Target, ferrous iron transport protein A from Gemmataceae: MVLPLDMLQAGEWGEVAEIAGQSPLLQRLAEMGLRTGCRIRMVQPGTPCLLDLGGCKLCLRADDCSHIYVRVVSPCNR

Starting nanobody (VHH), numbered sequentially rather than by an antibody scheme: QVQLQESGGGLVQAGGSLRLSCAASGRTDSIFLIGWFRQAPGKEREFVAAILWELGNTKYVDSVKGRFTISRDNSKNTVYLEMNSLKPEDTAVYYCGAILDYRRRPTRPEAYDYWGQGTQVTVSS

The site lay around the target's N-terminus, where Met1, Leu3, Pro4 and Met7 offered a hydrophobic patch to nanobody residues including Phe32 in CDR1 and Leu52 in CDR2. Nearby, CDR2 made polar contacts with the target's Asp6, Gln9 and Glu12. CDR3 reached the target's strand residues Val2, Glu18 and Tyr69, as well as Asp63 and the helical Ser66.

All structures and binding effects here were computed, not measured, and may be mistaken.

## Round 1: Positions 32, 55, 56 and 102

In our computational screen, Phe32→Tyr, Leu55→Arg, Gly56→Ser and Tyr102→Trp together were predicted to strengthen binding greatly over the starting design.

Tyr32 still lay against the target's Met1 and exchanged contact with Leu3 and Pro4 for a hydrogen bond to the Val2 backbone. Arg55 kept leucine's contact with Met1 while adding Val72 and a salt bridge to Glu12. Ser56 hydrogen-bonded to Gln9, which glycine had only grazed. Trp102 stayed on Val2 and Tyr69, resting against Glu18 where tyrosine had hydrogen-bonded to it. No single substitution could be credited, and all four were carried forward in the best design so far.

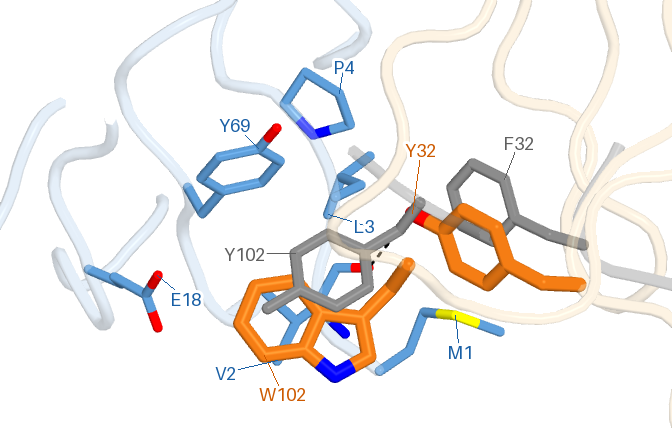
Phe32→Tyr and Tyr102→Trp near target Met1, Val2, Glu18 and Tyr69, with old side chains gray, new ones orange and target residues blue. Each close-up shows one of several predicted models, with close polar atoms joined by dashes; the text counts only contacts that most of the models share.

## Round 2: Position 105

After Arg105→Ala in CDR3, predicted affinity was lower than that of the best design so far. Arginine had formed a salt bridge with the target's Asp63 and hydrogen bonds with Ser66 and His67. Alanine made no lasting contact, presumably lacking the reach and the hydrogen-bond donors for this polar edge. Arg105 stayed.

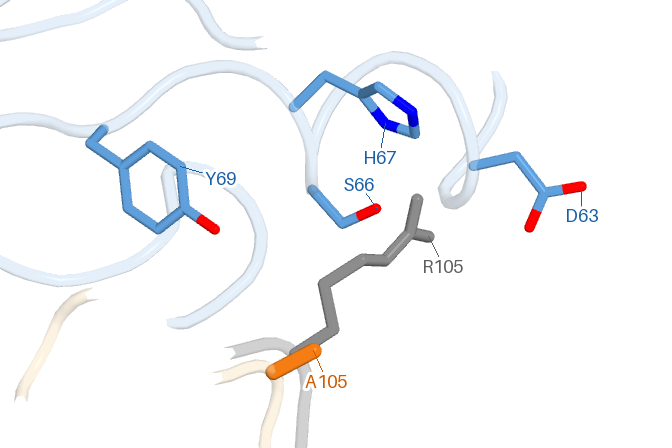
Arg105→Ala beside target Asp63, Ser66 and His67.

## Round 3: Position 52

Engineered into the best design so far, Leu52→Arg was predicted to loosen binding severely. Leucine had nestled among the target's Met1, Leu3 and Met7. The variant could not be placed reliably, so its contacts were unknown, but burying a charge among these nonpolar side chains would probably be costly. Leu52 was retained.

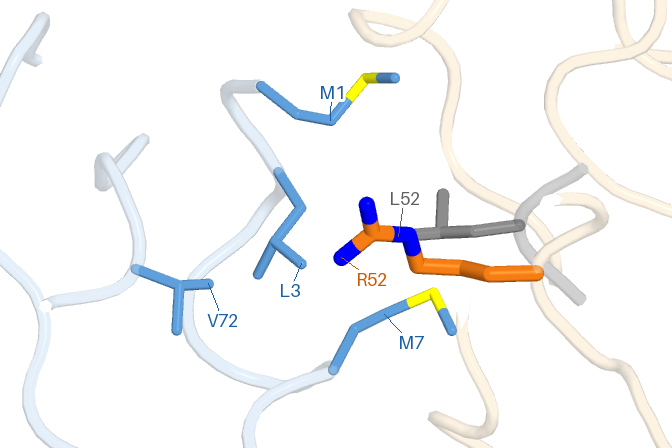
Leu52→Arg among target Met1, Leu3 and Met7.

## Round 4: Positions 50, 55, 57 and 59

The variant combining Ala50→Tyr, Arg55→Leu, Asn57→Val and Lys59→Tyr had far lower predicted affinity than the best design so far, and was dropped.

No dependable model of the complex emerged. Previously, Arg55 and Lys59 had formed salt bridges with the target's Glu12 and Asp6, and Asn57 had hydrogen-bonded to Glu12 and the Met7 backbone. The replacements removed those charges and the amide, while Tyr50 added bulk where alanine had just brushed Met7. Any of these could have contributed.

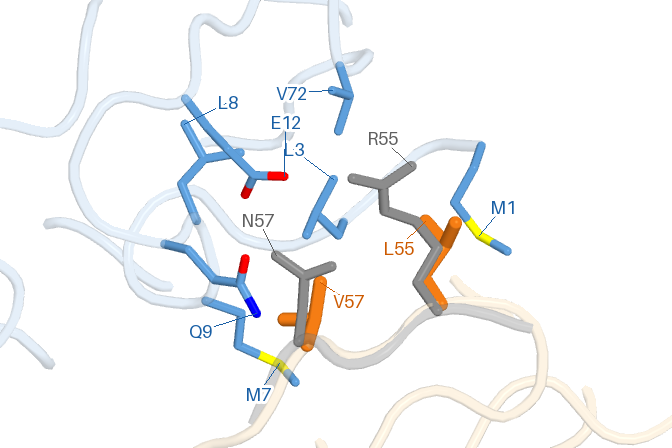
Asn57→Val and Arg55→Leu, laid onto the earlier design's pose, near target Met1, Met7 and Glu12.

## Round 5: Position 55

Arg55→Ala was predicted to weaken binding in our screen. Arginine had lain against the target's Met1 and Val72 and paired with Glu12, whereas alanine held on to none of them. The position seemed to benefit from a long side chain with a positive tip, although truncation could not separate packing from charge. Arg55 was kept.

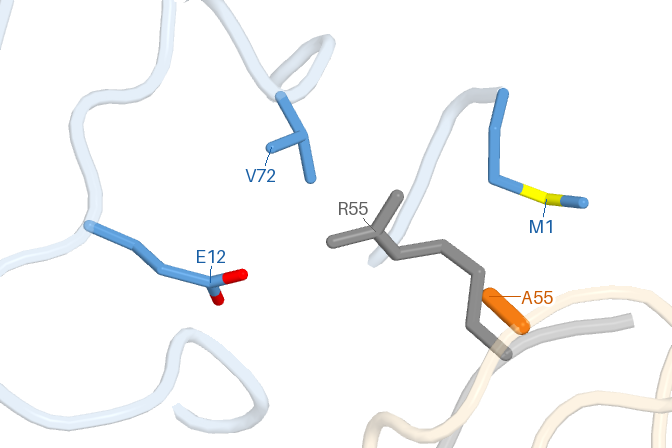
Arg55→Ala near target Met1, Glu12 and Val72.

## Round 6: Position 52

After Leu52→Gly, computed affinity fell far below that of the best design so far, and the binding pose was uncertain. Glycine had no side chain to fill the space between the target's Met1, Leu3 and Met7, and may also have made CDR2 more flexible. Together with the arginine result, this suggested a need for nonpolar bulk here. Leucine remained.

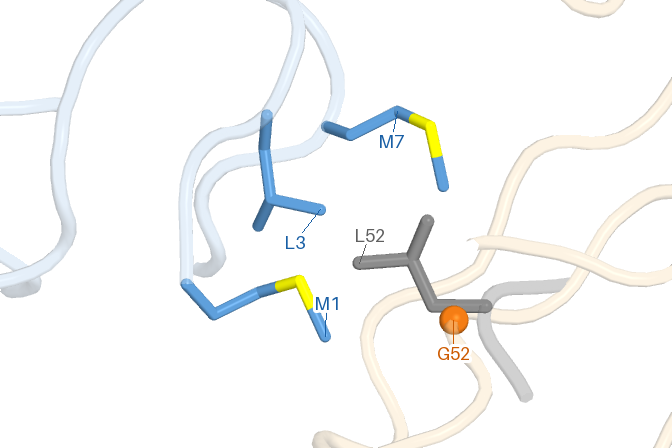
Leu52→Gly beside target Met1, Leu3 and Met7.

## Round 7: Position 106

Introduced into CDR3, Pro106→Leu tightened predicted binding. Proline had made no sustained contact, but leucine reached the target's Pro4, plausibly extending coverage of the hydrophobic patch. The neighboring nanobody residue Arg105 also shifted, trading its hydrogen bond to His67 for one to the Ser66 backbone, so loop adjustment may have helped. This variant became the best design so far.

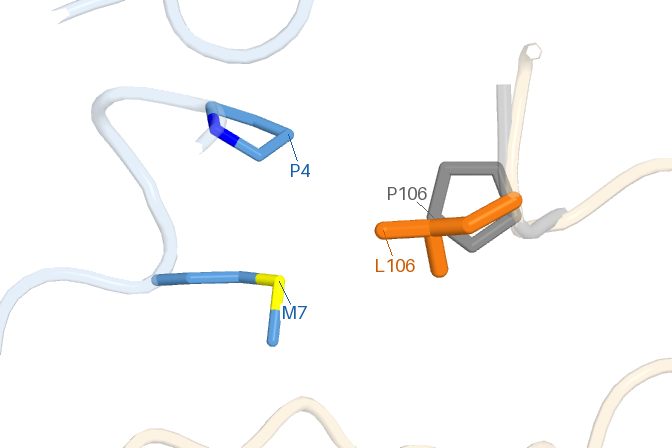
Pro106→Leu near target Pro4 and Met7.

## Round 8: Position 54

The Glu54→Lys variant had about the same predicted affinity as the best design so far. Glutamate had leaned on the target's Met1 without forming a salt bridge, and lysine only skimmed that residue. Since reversing the charge mattered so little, this CDR2 position was probably peripheral. The substitution was not adopted.

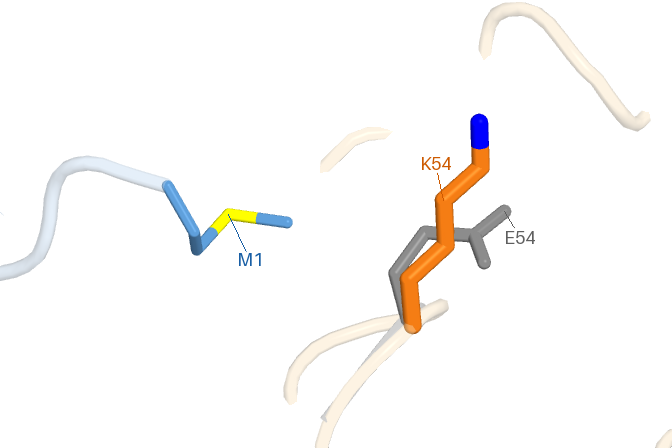
Glu54→Lys next to target Met1.

## Round 9: Position 32

In the screen, Tyr32→Ile was predicted to weaken binding sharply. Tyrosine had covered the target's Met1 and Val2 and hydrogen-bonded to the Val2 backbone, while isoleucine scarcely reached Met1. The nanobody's Trp102 gained contacts along Val2, Leu3 and Pro4, but both it and Arg103 lost Glu18. The ring and its hydroxyl apparently helped seat the wider interface in a way that a shorter, branched side chain could not. Tyr32 stayed.

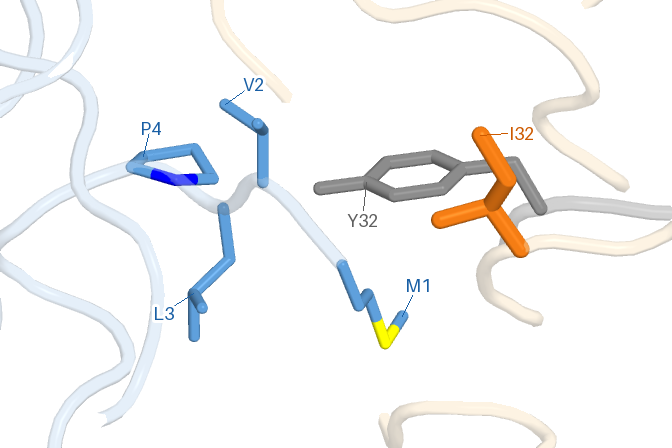
Tyr32→Ile beside target Met1, Val2, Leu3 and Pro4.

## Round 10: Positions 54, 102, 104 and 105

After Glu54→Ser, Trp102→Tyr, Arg104→Gly and Arg105→Lys, predicted affinity was much lower than that of the best design so far.

Ser54 had little contact with the target's Met1, and Tyr102 hydrogen-bonded to Glu18 instead of resting against it. Position 104 only brushed Tyr69 before and after, though glycine may have loosened the loop. Lys105 formed a salt bridge with Asp63 but gave up arginine's hold on Ser66 and His67. The loss could not be assigned to any one substitution, and none was kept.

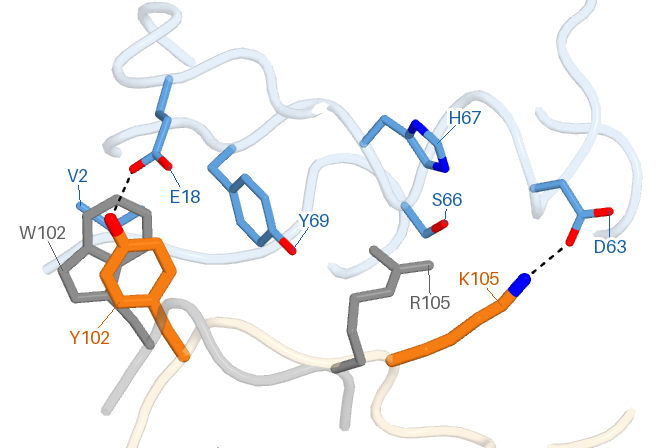
Trp102→Tyr and Arg105→Lys near target Glu18, Asp63, Ser66, His67 and Tyr69.

## Round 11: Position 57

Placed in the best design so far, Asn57→Lys was predicted to loosen binding greatly, and left no trustworthy pose. Asparagine had sat against the target's Leu3 while hydrogen-bonding to Glu12 and the Met7 backbone. Lysine might have seemed a good partner for Glu12, but this spot probably needed the short reach and geometry of the amide. Asn57 was retained.

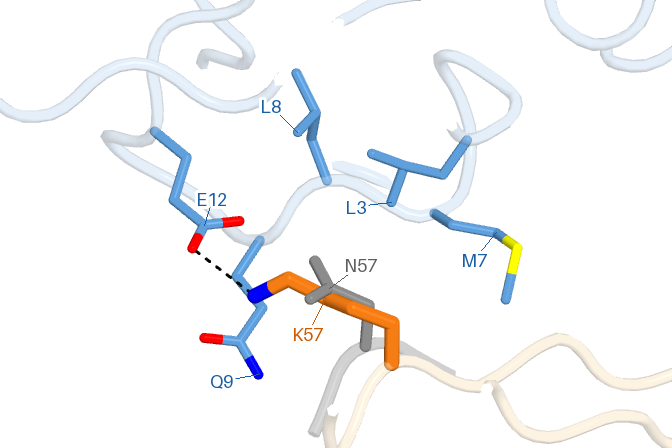
Asn57→Lys near target Leu3, Met7 and Glu12.

## Round 12: Position 103

For Arg103→Asn, predicted affinity was lower than for the best design so far. Arginine had formed a salt bridge with the target's Glu18, whereas the shorter, neutral asparagine found no stable partner. The nanobody's Arg105 also lost its hydrogen bonds to Ser66, suggesting that the salt bridge helped hold CDR3 in place. The variant was set aside.

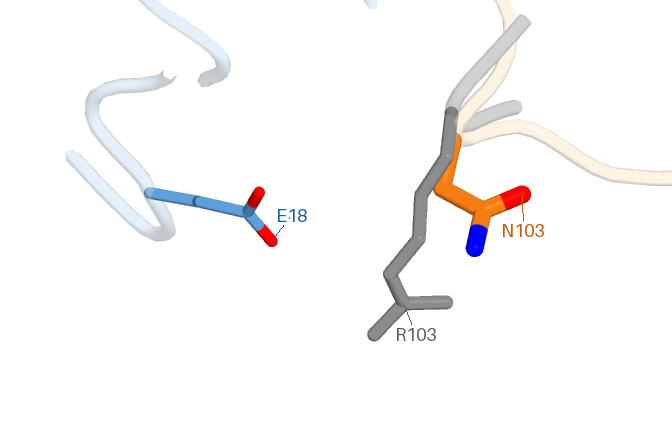
Arg103→Asn opposite target Glu18.

## Round 13: Position 103

Our screen predicted that Arg103→Gln would weaken binding. Glutamine just grazed the target's Tyr69, the Glu18 salt bridge disappeared, and the nanobody's Arg105 again lost its hydrogen bonds to Ser66. A somewhat longer amide thus did not replace arginine either, pointing to a need for its charge, its full reach or both. Arg103 stayed.

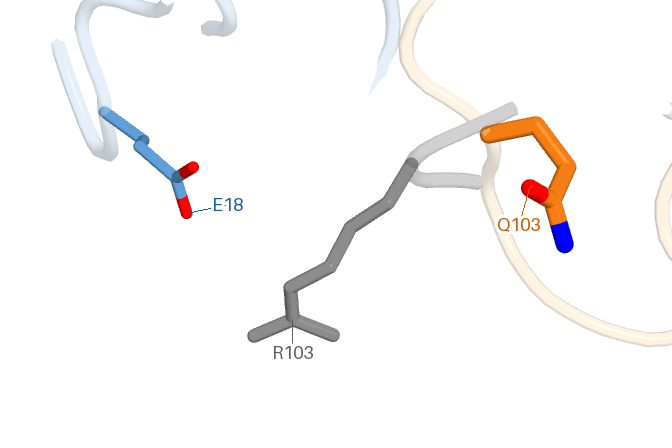
Arg103→Gln opposite target Glu18.

## Round 14: Position 99

After Ile99→Leu in CDR3, predicted affinity was higher, making this the best design so far. Neither residue kept contact with the target, and the only change noted elsewhere was the loss of a backbone hydrogen bond between the nanobody's Ser56 and the target's Gln9. The contacts did not explain the gain, although moving the side chain's branch point might have altered how the loop was supported.

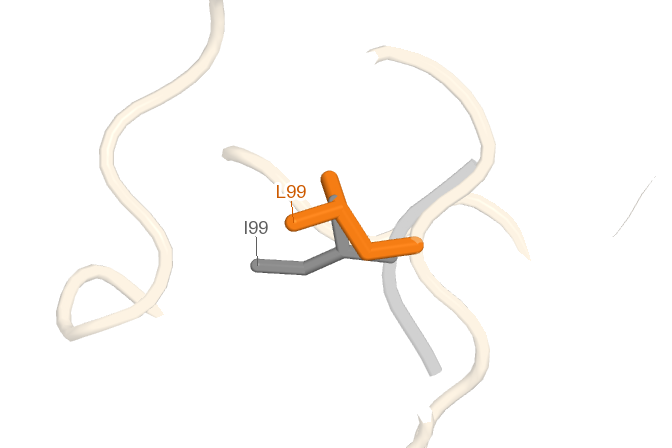
Ile99→Leu, with no target residue close enough to be drawn.

## Round 15: Position 102

Engineered into the best design so far, Trp102→Tyr loosened predicted binding. Tyrosine kept the target's Val2 and Tyr69 and replaced packing against Glu18 with a hydrogen bond. The nanobody's Ser56 regained its backbone bond to Gln9, but Arg105 lost His67 and the Ser66 backbone, and Leu106 lost Pro4. The broader indole ring appeared to seat CDR3 better, and Trp102 was kept.

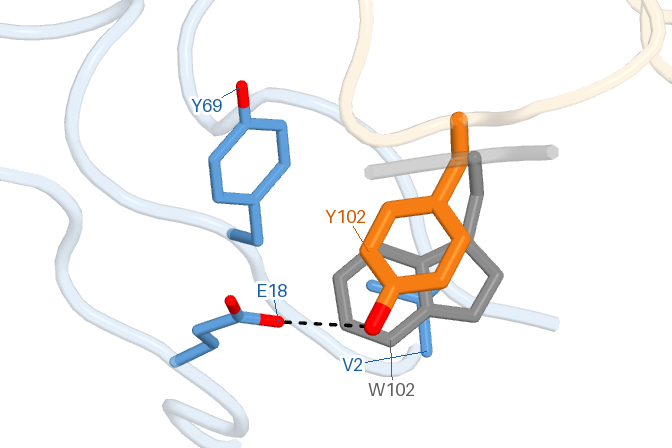
Trp102→Tyr against target Val2, Glu18 and Tyr69.

## Round 16: Positions 32, 33, 56 and 103

The variant carrying Tyr32→Leu, Leu33→Phe, Ser56→Asp and Arg103→Tyr had far lower predicted affinity than the best design so far, and was rejected.

Its pose was too uncertain to interpret. Leu32 lacked tyrosine's hydroxyl for the target's Val2 backbone, and Phe33 added bulk where leucine had met Met7. Asp56 put a negative charge where serine had bonded to Gln9, and Tyr103 could not form a salt bridge with Glu18. Earlier losses at positions 32 and 103 made those plausible contributors, without singling out either.

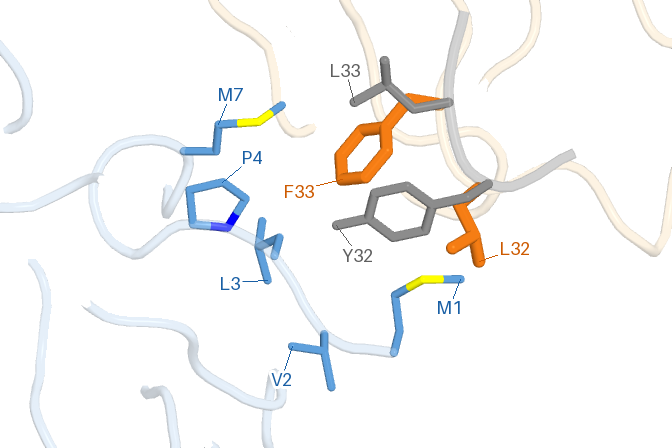
Tyr32→Leu and Leu33→Phe near target Met1, Val2 and Met7.

## The final design

The best design overall came from round 14 and carried Phe32→Tyr, Leu55→Arg, Gly56→Ser, Ile99→Leu, Tyr102→Trp and Pro106→Leu. It was predicted to bind far more strongly than the starting nanobody, with a confidently modelled interface.

Final sequence: QVQLQESGGGLVQAGGSLRLSCAASGRTDSIYLIGWFRQAPGKEREFVAAILWERSNTKYVDSVKGRFTISRDNSKNTVYLEMNSLKPEDTAVYYCGALLDWRRRLTRPEAYDYWGQGTQVTVSS

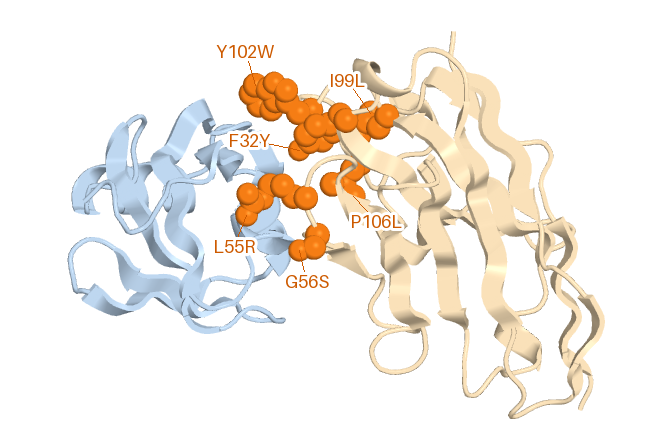
The final complex, with the target pale blue, the nanobody pale orange and side chains that differ from the start as orange spheres.

## What this target wants from a binder

The predictions favored close coverage of the target's N-terminal patch: nonpolar Leu52 among Met1, Leu3 and Met7, aromatic Tyr32 bonding to the Val2 backbone, and Leu106 against Pro4. Beside it, they preferred the broad ring of Trp102 across Val2, Glu18 and Tyr69.

Around that core, they favored long, positive side chains, with Arg55 at Glu12, Arg103 at Glu18 and Arg105 at Ser66 and His67, plus the compact amide of Asn57 between Glu12 and the Met7 backbone. Leu33, Ser56 and Lys59 also made contacts but were never tested alone. Position 54 tolerated a charge reversal, and leucine was preferred at 99 for unclear reasons.

The predictions argued against a charge or a cavity at 52, a smaller aliphatic residue at 32, lysine at 57, and short, neutral replacements for the arginines at 55, 103 and 105.